# Shaping a minibinder for ribosome-binding factor A

A lone tryptophan, on a loop near the start of the chain, marks one edge of a site on ribosome-binding factor A from the FCB group of bacteria. Beyond it lie helices rich in nonpolar side chains, flanked by strands and loops.

Target sequence: MSSWRPESVGRFIQQTLSELVQAKVKDPRLGYVTVTGCRVSKDLKVARVFVSVMGDDEQRSDSMDTLNRAASFLRRELAGQLRMRHTPELIFDYDDSIERGSRITKLLDDIKASEESGHGARDTADR

Starting minibinder, 64 residues with three helices: QPSYSAEDIILLIIAMMLLMRYLQSGDEKALERIKRIQEILKEKGNEEGAEMVQRFIDFAEEAQ

The predicted pose of the binder on its target:
């Protein structure tokens, strides 16, 4: 029976995510790609992974297509290997937060709020 | 800064999502699947990734 406090679980996940954020993706099919953030759905079925891609719009688009095809392929392979009906889905999206502010901080806050609150509240009143 | 292939990043994020499921619901199959992902990373020679997944496993087993 688990005795972990919710704040300890949230802290562990946040630290783990921070190690994955800023990781460089080294893949010969891609340009220079860095993970910059991640948002996980409340039902834990989908993660939207934000990346920064060096290069022009065409190189960025090609890298995003490659990443998303790899995610689709691996998800299907893992579903078979793990005999898993609801394998988590990853969707890669580019992140221009350097151009538009502190998106990474907001993603981490959303993940933390989702884990600690039964309501999953977000600050949707950013008006 | 660690450097991962696209497949390795995908595996690590899936393992993290499975950890979250395990911690939230106690689904023992999620823990089993995290361990299988670690084996995949070891087979690929990604020891840094396998160490990260070992921390997931340790955390999950201590939470029991």
């Amino acid at each position: 029976m688990s005795s972990w406090r919710p704040e300890s679980v949230g802290r562990f996940i946040q630290q783990t995510l921070s190690e994955l954020v800023q990781a460089k993706v080294k893949d010969p099919r891609l340009g220079y790609v860095t993970v910059t953030g991640c948002r996980v759905s409340k039902d834990l079925k989908v993660a939207r992974v934000f990346v920064s891609v060096m290069g022009d719009d065409e190189q960025r688009s090609d890298s995003m297509d490659t990443l998303n095809r790899a995610a689709s392929f691996l998800r299907r392979e893992l579903a078979g290997q793990l005999r898993m009906r609801h394998t988590p889905e990853l969707i890669f999206d580019y992140d221009d937060s350097i151009e538009r502010g502190s998106r990474i901080t907001k993603l981490l806050d959303d993940i933390k709020a989702s884990e600690e609150s039964g309501h999953g509240a977000r600050d949707t009143a950013d008006r | 800064q660690p450097s991962y292939s696209a497949e390795d990043i995908i595996l690590l994020i899936i393992a993290m999502m499975l950890l979250m499921r395990y911690l939230q619901s106690g689904d023992e199959k999620a823990l089993e699947r995290i361990k299988r992902i670690q084996e995949i990373l070891k087979e690929k020679g990604n020891e840094e990734g396998a160490e990260m997944v070992q921390r997931f496993i340790d955390f999950a087993e201590e939470a029991q």

Every structure and binding outcome here is computed rather than measured. Each round applies substitutions to the baseline, the best binder so far.

## Round 1

Problem: What do S5A, R36E and F56Y do together?

Solution: Predicted binding is greatly reduced, and the baseline stays. Originally, binder Ser5 grazes a target loop, Arg36 in helix 2 rests on target Leu82, and Phe56 in helix 3 meets target Phe12 and Thr16. The variant cannot be placed reliably, so its contacts offer no explanation.

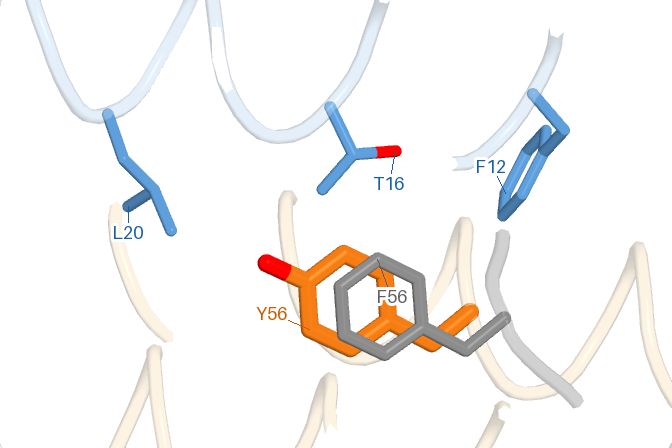
F56Y beside target Phe12 and Thr16, with the old side chain gray, the new one orange and target residues blue. Throughout, dashed lines are the polar contacts of just the one model drawn; the text counts only contacts that most of the models share.

## Round 2

Problem: How does the binder fare with M16L and A63G?

Solution: The modelled interaction gets stronger, and both are kept. In helix 1, binder Leu16 retains methionine's contact with target Leu17 and adds Thr16, suggesting a snugger fit. Binder Gly63 only brushes target Trp4, where alanine packed, while binder Phe59 gains a backbone hydrogen bond to that tryptophan.

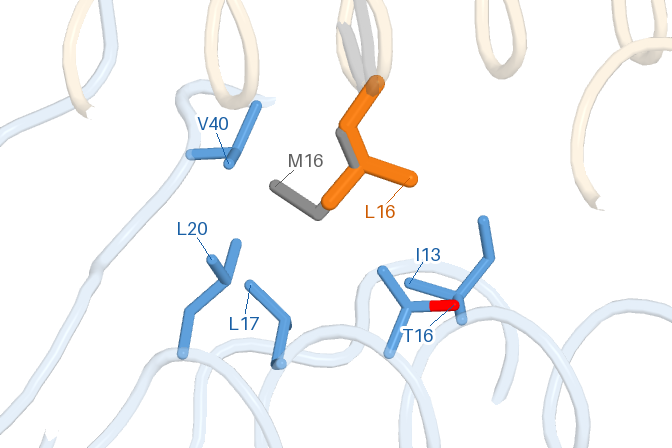
M16L beside target Thr16 and Leu17.

## Round 3

Problem: What follows from I13L, R21A and N46D?

Solution: Predicted binding is reduced, so none is kept. The binder shifts, and its position 13 trades target Val49 and Leu90 for Leu74. Binder Ala21 lacks arginine's hydrogen bonds to the backbone of target Leu44 and His86, a plausible cost. Binder loop position 46 makes no lasting contact either way.

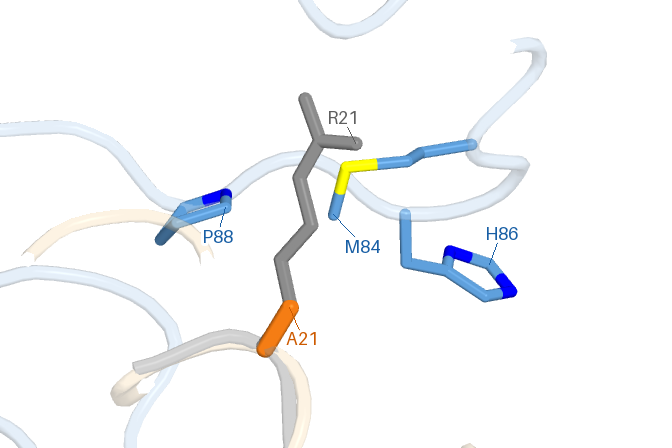
R21A near target His86 and Pro88, with the old binder overlaid on the new pose.

## Round 4

Problem: What happens with I9F and L23I in helix 1?

Solution: The pair is predicted to boost binding and joins the baseline. Binder Ile9 only skimmed the surface, whereas Phe9 nestles against target Leu20, Val25, Val35, Val49 and Phe92. The larger ring probably fills unused nonpolar space. Binder Ile23 keeps leucine's contacts with target Trp4 and Val9.

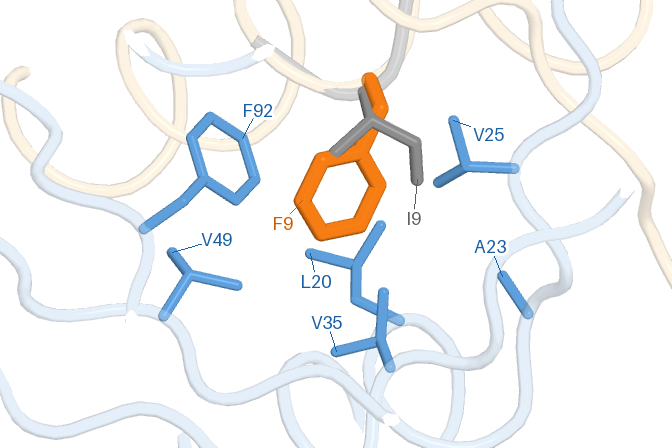
I9F among target Leu20, Val25, Val35, Val49 and Phe92.

## Round 5

Problem: Do L12A and I40E help or hurt?

Solution: The modelled interaction gets much weaker, and both are dropped. Binder Ala12 still touches target Leu20, but the pose shifts and binder Phe9 leaves target Val35, Val49 and Phe92. In helix 2, binder Glu40 loses isoleucine's faint contact with target Leu78 and Gln81; a charge may suit this position poorly.

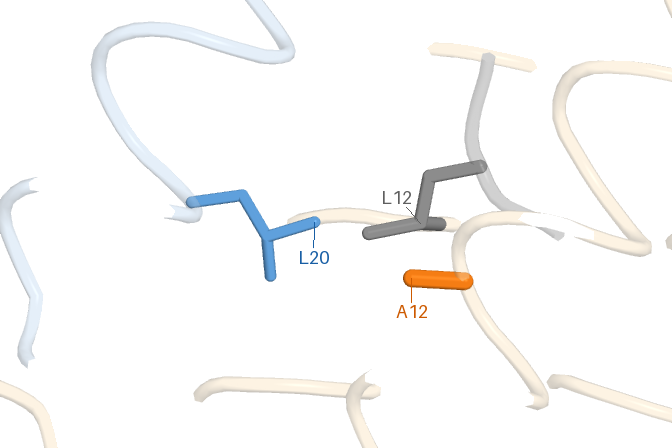
L12A beside target Leu20.

## Round 6

Problem: What is the effect of S3N with R21A?

Solution: By the model, this variant is far less likely to bind, so the baseline holds. Binder Asn3, in the opening loop, settles against target Lys26. Binder Ala21, however, gives up arginine's backbone hydrogen bonds and its packing against target Pro88, probably because a methyl group can neither reach as far nor donate such bonds.

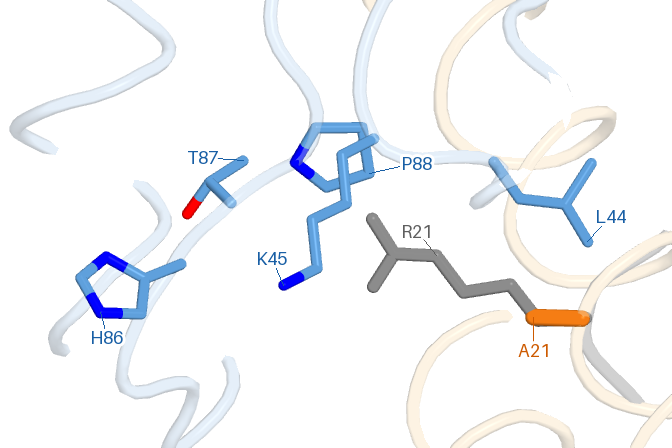
R21A near target Leu44, His86 and Pro88.

## Round 7

Problem: How do Q1I and Y4K in the opening loop fare?

Solution: Predicted binding falls sharply, and neither is kept. Binder Tyr4 lay against target Ala23 and paired backbones with Lys24 and Lys26; its lysine replacement merely grazes target Lys26. Binder Ile1 also loses glutamine's contact with target Gln22. The aromatic ring may help hold this loop in place.

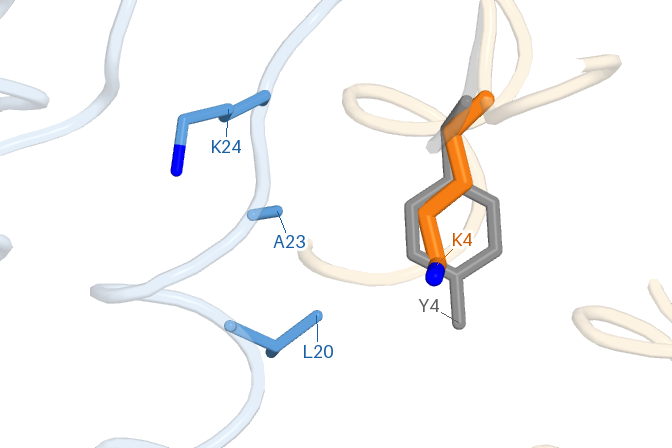
Y4K near target Ala23 and Lys24.

## Round 8

Problem: What comes of L12A, I14L and Y22F in helix 1?

Solution: Predicted binding is improved, and all three carry forward. In a shifted pose, binder Leu14 holds target Leu74 and Leu78, leaving Pro88 and Leu90. Binder Ala12 stays on target Leu20, which binder Tyr4 now reaches too, while binder Phe22 loses tyrosine's contact with target Trp4. L12A also appeared in round 5, so its companions seem to matter.

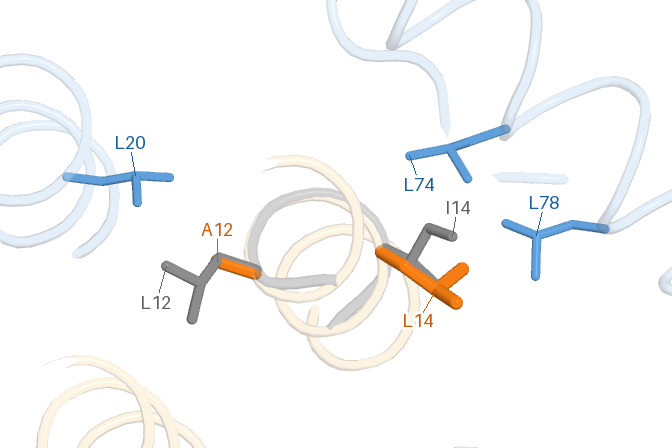
I14L and L12A near target Leu20, Leu74 and Leu78, with the old binder overlaid on the new pose.

## Round 9

Problem: What do the glutamines of R21Q and M52Q bring?

Solution: They are predicted to diminish binding greatly and are discarded. Binder Gln21 keeps target Pro88 but loses Met84 and arginine's hydrogen bond to the target Arg85 backbone. In helix 3, binder Met52 covered target Glu19 and Leu20, whereas polar glutamine makes only glancing contact.

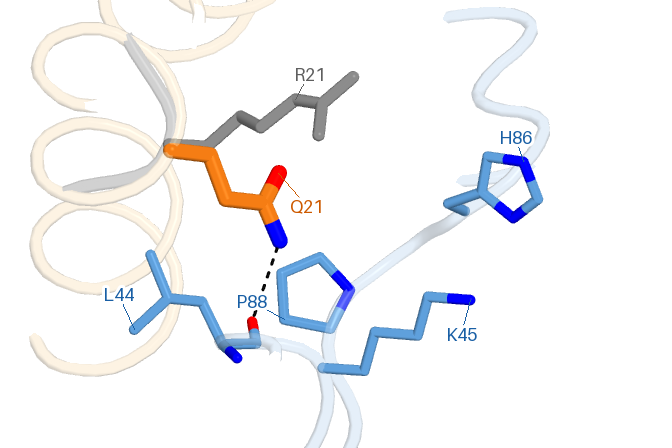
R21Q near target His86 and Pro88, with the old binder overlaid on the new pose.

## Round 10

Problem: How do L16I, R21W and R33L work together?

Solution: The modelled interaction gets far weaker, leaving the baseline in place. Binder Ile16 adds target Leu90, and binder Leu33 keeps target Leu82. Binder Trp21 spreads over target Leu82, Met84 and Pro88 but lacks the bond to Arg85. Extra nonpolar contact apparently cannot offset the losses, which include a backbone bond between binder Tyr4 and target Lys24.

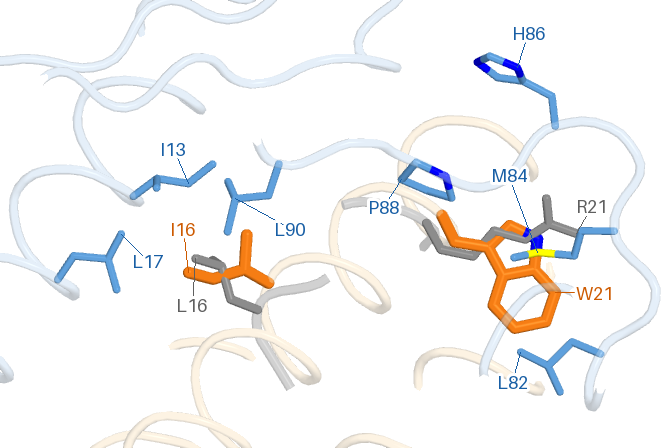
R21W and L16I with target Ile13, Leu17, Met84 and Pro88.

## Round 11

Problem: What results from I13L with R55K?

Solution: The design is more likely to bind, by the model, and becomes the baseline. Binder Leu13 keeps target Leu74 and exchanges Leu20 for Leu90. In helix 3, binder Lys55 preserves the salt bridge to target Glu19 and also leans on Phe12. In hindsight, round 3 may have suffered from its other substitutions, though its baseline differed.

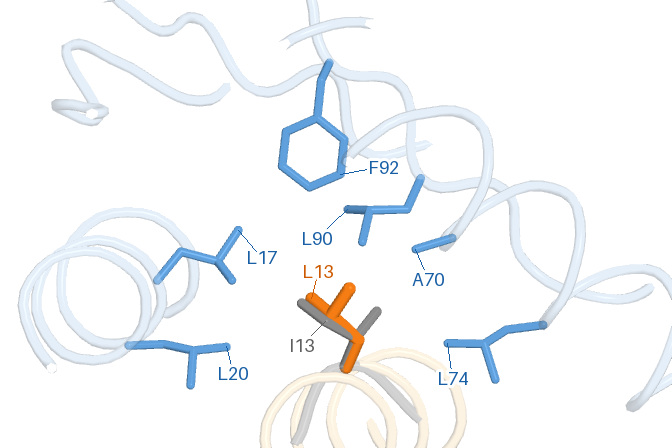
I13L among target Leu20, Leu74 and Leu90.

## Round 12

Problem: What do L18K and R21G do in helix 1?

Solution: Predicted binding drops steeply, and both are rejected. Binder Leu18 had rested on target Leu78, and binder Arg21 on target Met84 and Pro88. No dependable pose emerges. A charge facing leucine and a helix-loosening glycine are both plausible causes.

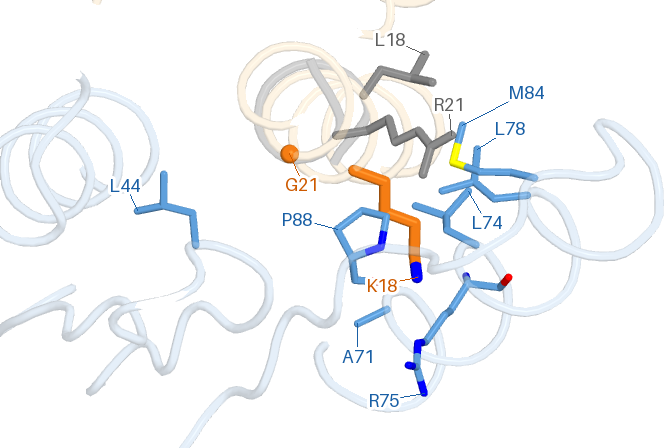
R21G and L18K near target Leu78, Met84 and Pro88, with the variant overlaid on the earlier pose.

## Round 13

Problem: How does the design respond to I10F and K55M?

Solution: It is much less likely to bind, by the model, so the baseline stands. The variant's placement is uncertain. Phenylalanine may crowd target Ala70 and Leu74, where binder Ile10 fitted, and neutral methionine cannot replace lysine's salt bridge to target Glu19.

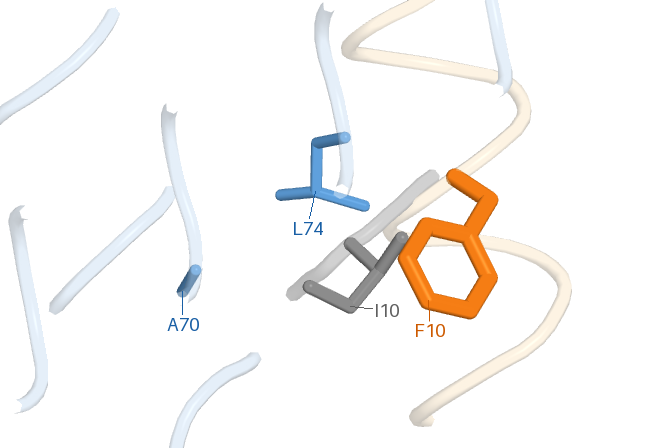
I10F beside target Ala70 and Leu74.

## Round 14

Problem: Where do Q1H and L13F lead?

Solution: The modelled interaction weakens greatly, and neither carries forward. Binder His1 meets target Gln22. Binder Phe13 leaves target Leu74 and reaches Leu17, Leu20, Cys38, Ala47 and Val49. The pose shifts and binder Phe9 loses target Leu30 and Leu67, suggesting that the new ring fits at its neighbour's expense.

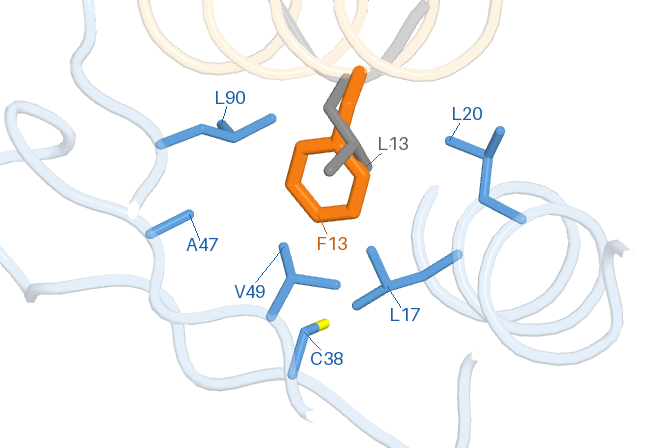
L13F among target Leu17, Cys38, Val49 and Leu90, with the old binder overlaid on the new pose.

## Round 15

Problem: What changes with F9M and L19I in helix 1?

Solution: Predicted binding is heavily reduced, and the baseline remains. Binder Met9 only skims target Leu20, Leu30 and Leu67, against which the ring sat firmly. Binder Ile19 likewise loosens leucine's contact with target Phe12. Both replacements are nonpolar, so shape probably matters here.

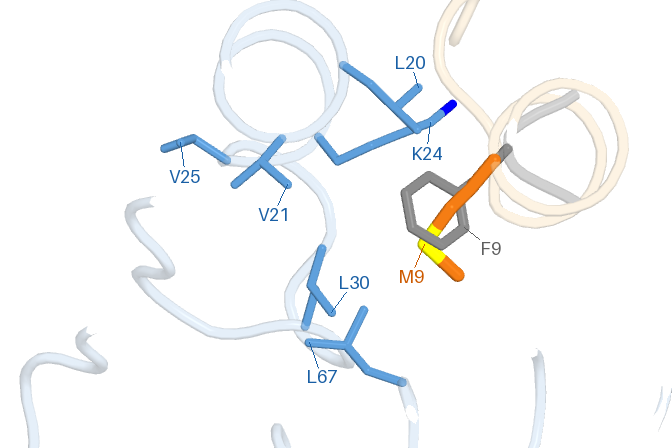
F9M among target Leu20, Val25, Leu30 and Leu67.

## Round 16

Problem: What is the outcome of A12V, L16H and A60V?

Solution: The set is predicted to diminish binding sharply and is dropped. Binder Val12 keeps target Leu20, and binder Val60 loses a faint contact with target Trp4. Binder His16 hydrogen-bonds to target Thr16 and the Leu17 backbone, yet the pose shifts and binder Phe9 leaves target Leu30 and Leu67. Burying a polar ring may cost more than its bonds repay.

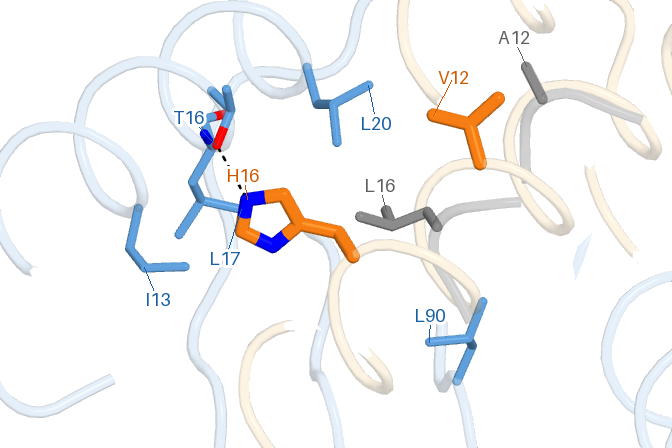
L16H and A12V near target Thr16, Leu17 and Leu20.

## Round 17

Problem: What happens when R21A accompanies I23R?

Solution: The modelled interaction gets much weaker, and both are discarded. With no trustworthy pose, the causes are conjecture. Alanine cannot make binder Arg21's bond to the target Arg85 backbone, and arginine brings a charge where binder Ile23 lay against target Trp4 and Val9.

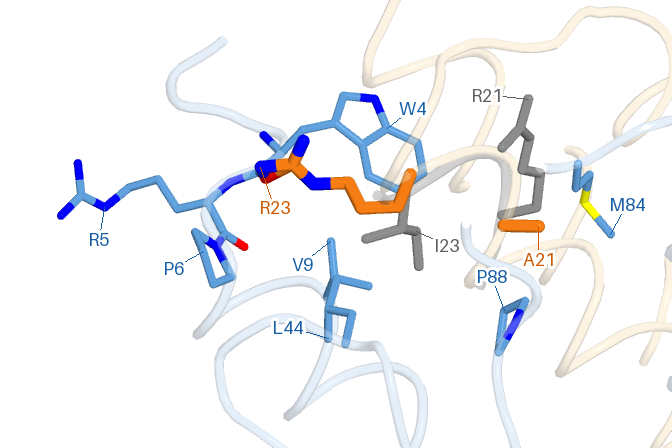
I23R and R21A near target Trp4, Val9, Met84 and Pro88.

## What the target wants

The best design comes from round 11 and carries I9F, L12A, I13L, I14L, M16L, Y22F, L23I, R55K and A63G. Its predicted binding is greatly improved over the start, and its interface is modelled with confidence.

Final sequence: QPSYSAEDFILALLALMLLMRFIQSGDEKALERIKRIQEILKEKGNEEGAEMVQKFIDFAEEGQ

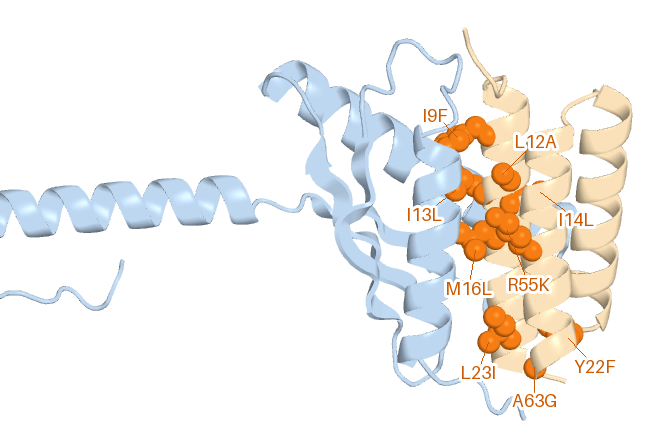
The final complex, with the target pale blue, the binder pale orange and side chains that differ from the start as orange spheres.

The predictions favor a largely nonpolar helix 1 as the core of the interface. Binder position 9 suits phenylalanine, set against target Leu20, Val25, Leu30 and Leu67. Leucines at binder positions 13, 14 and 18, together with Ile10 and Met17, cover the patch around target Leu74 and Leu78. Binder Leu16, Leu19, Met20 and Ile23 follow the target from Leu17 back to Trp4.

Around this core, the predictions favor binder Tyr4 on the loop that pairs with target Lys26, a positive charge at binder position 55 facing target Glu19, and binder Phe56 and Phe59 over target Phe12. They also favor binder Arg21, which combines packing with hydrogen bonding to the target backbone; every variant lacking it fares worse.

They disfavor aromatic bulk at binder positions 10 and 13, and polar or charged side chains at 16, 18, 23 and 52. Because substitutions always come in groups, each single-position preference remains an inference.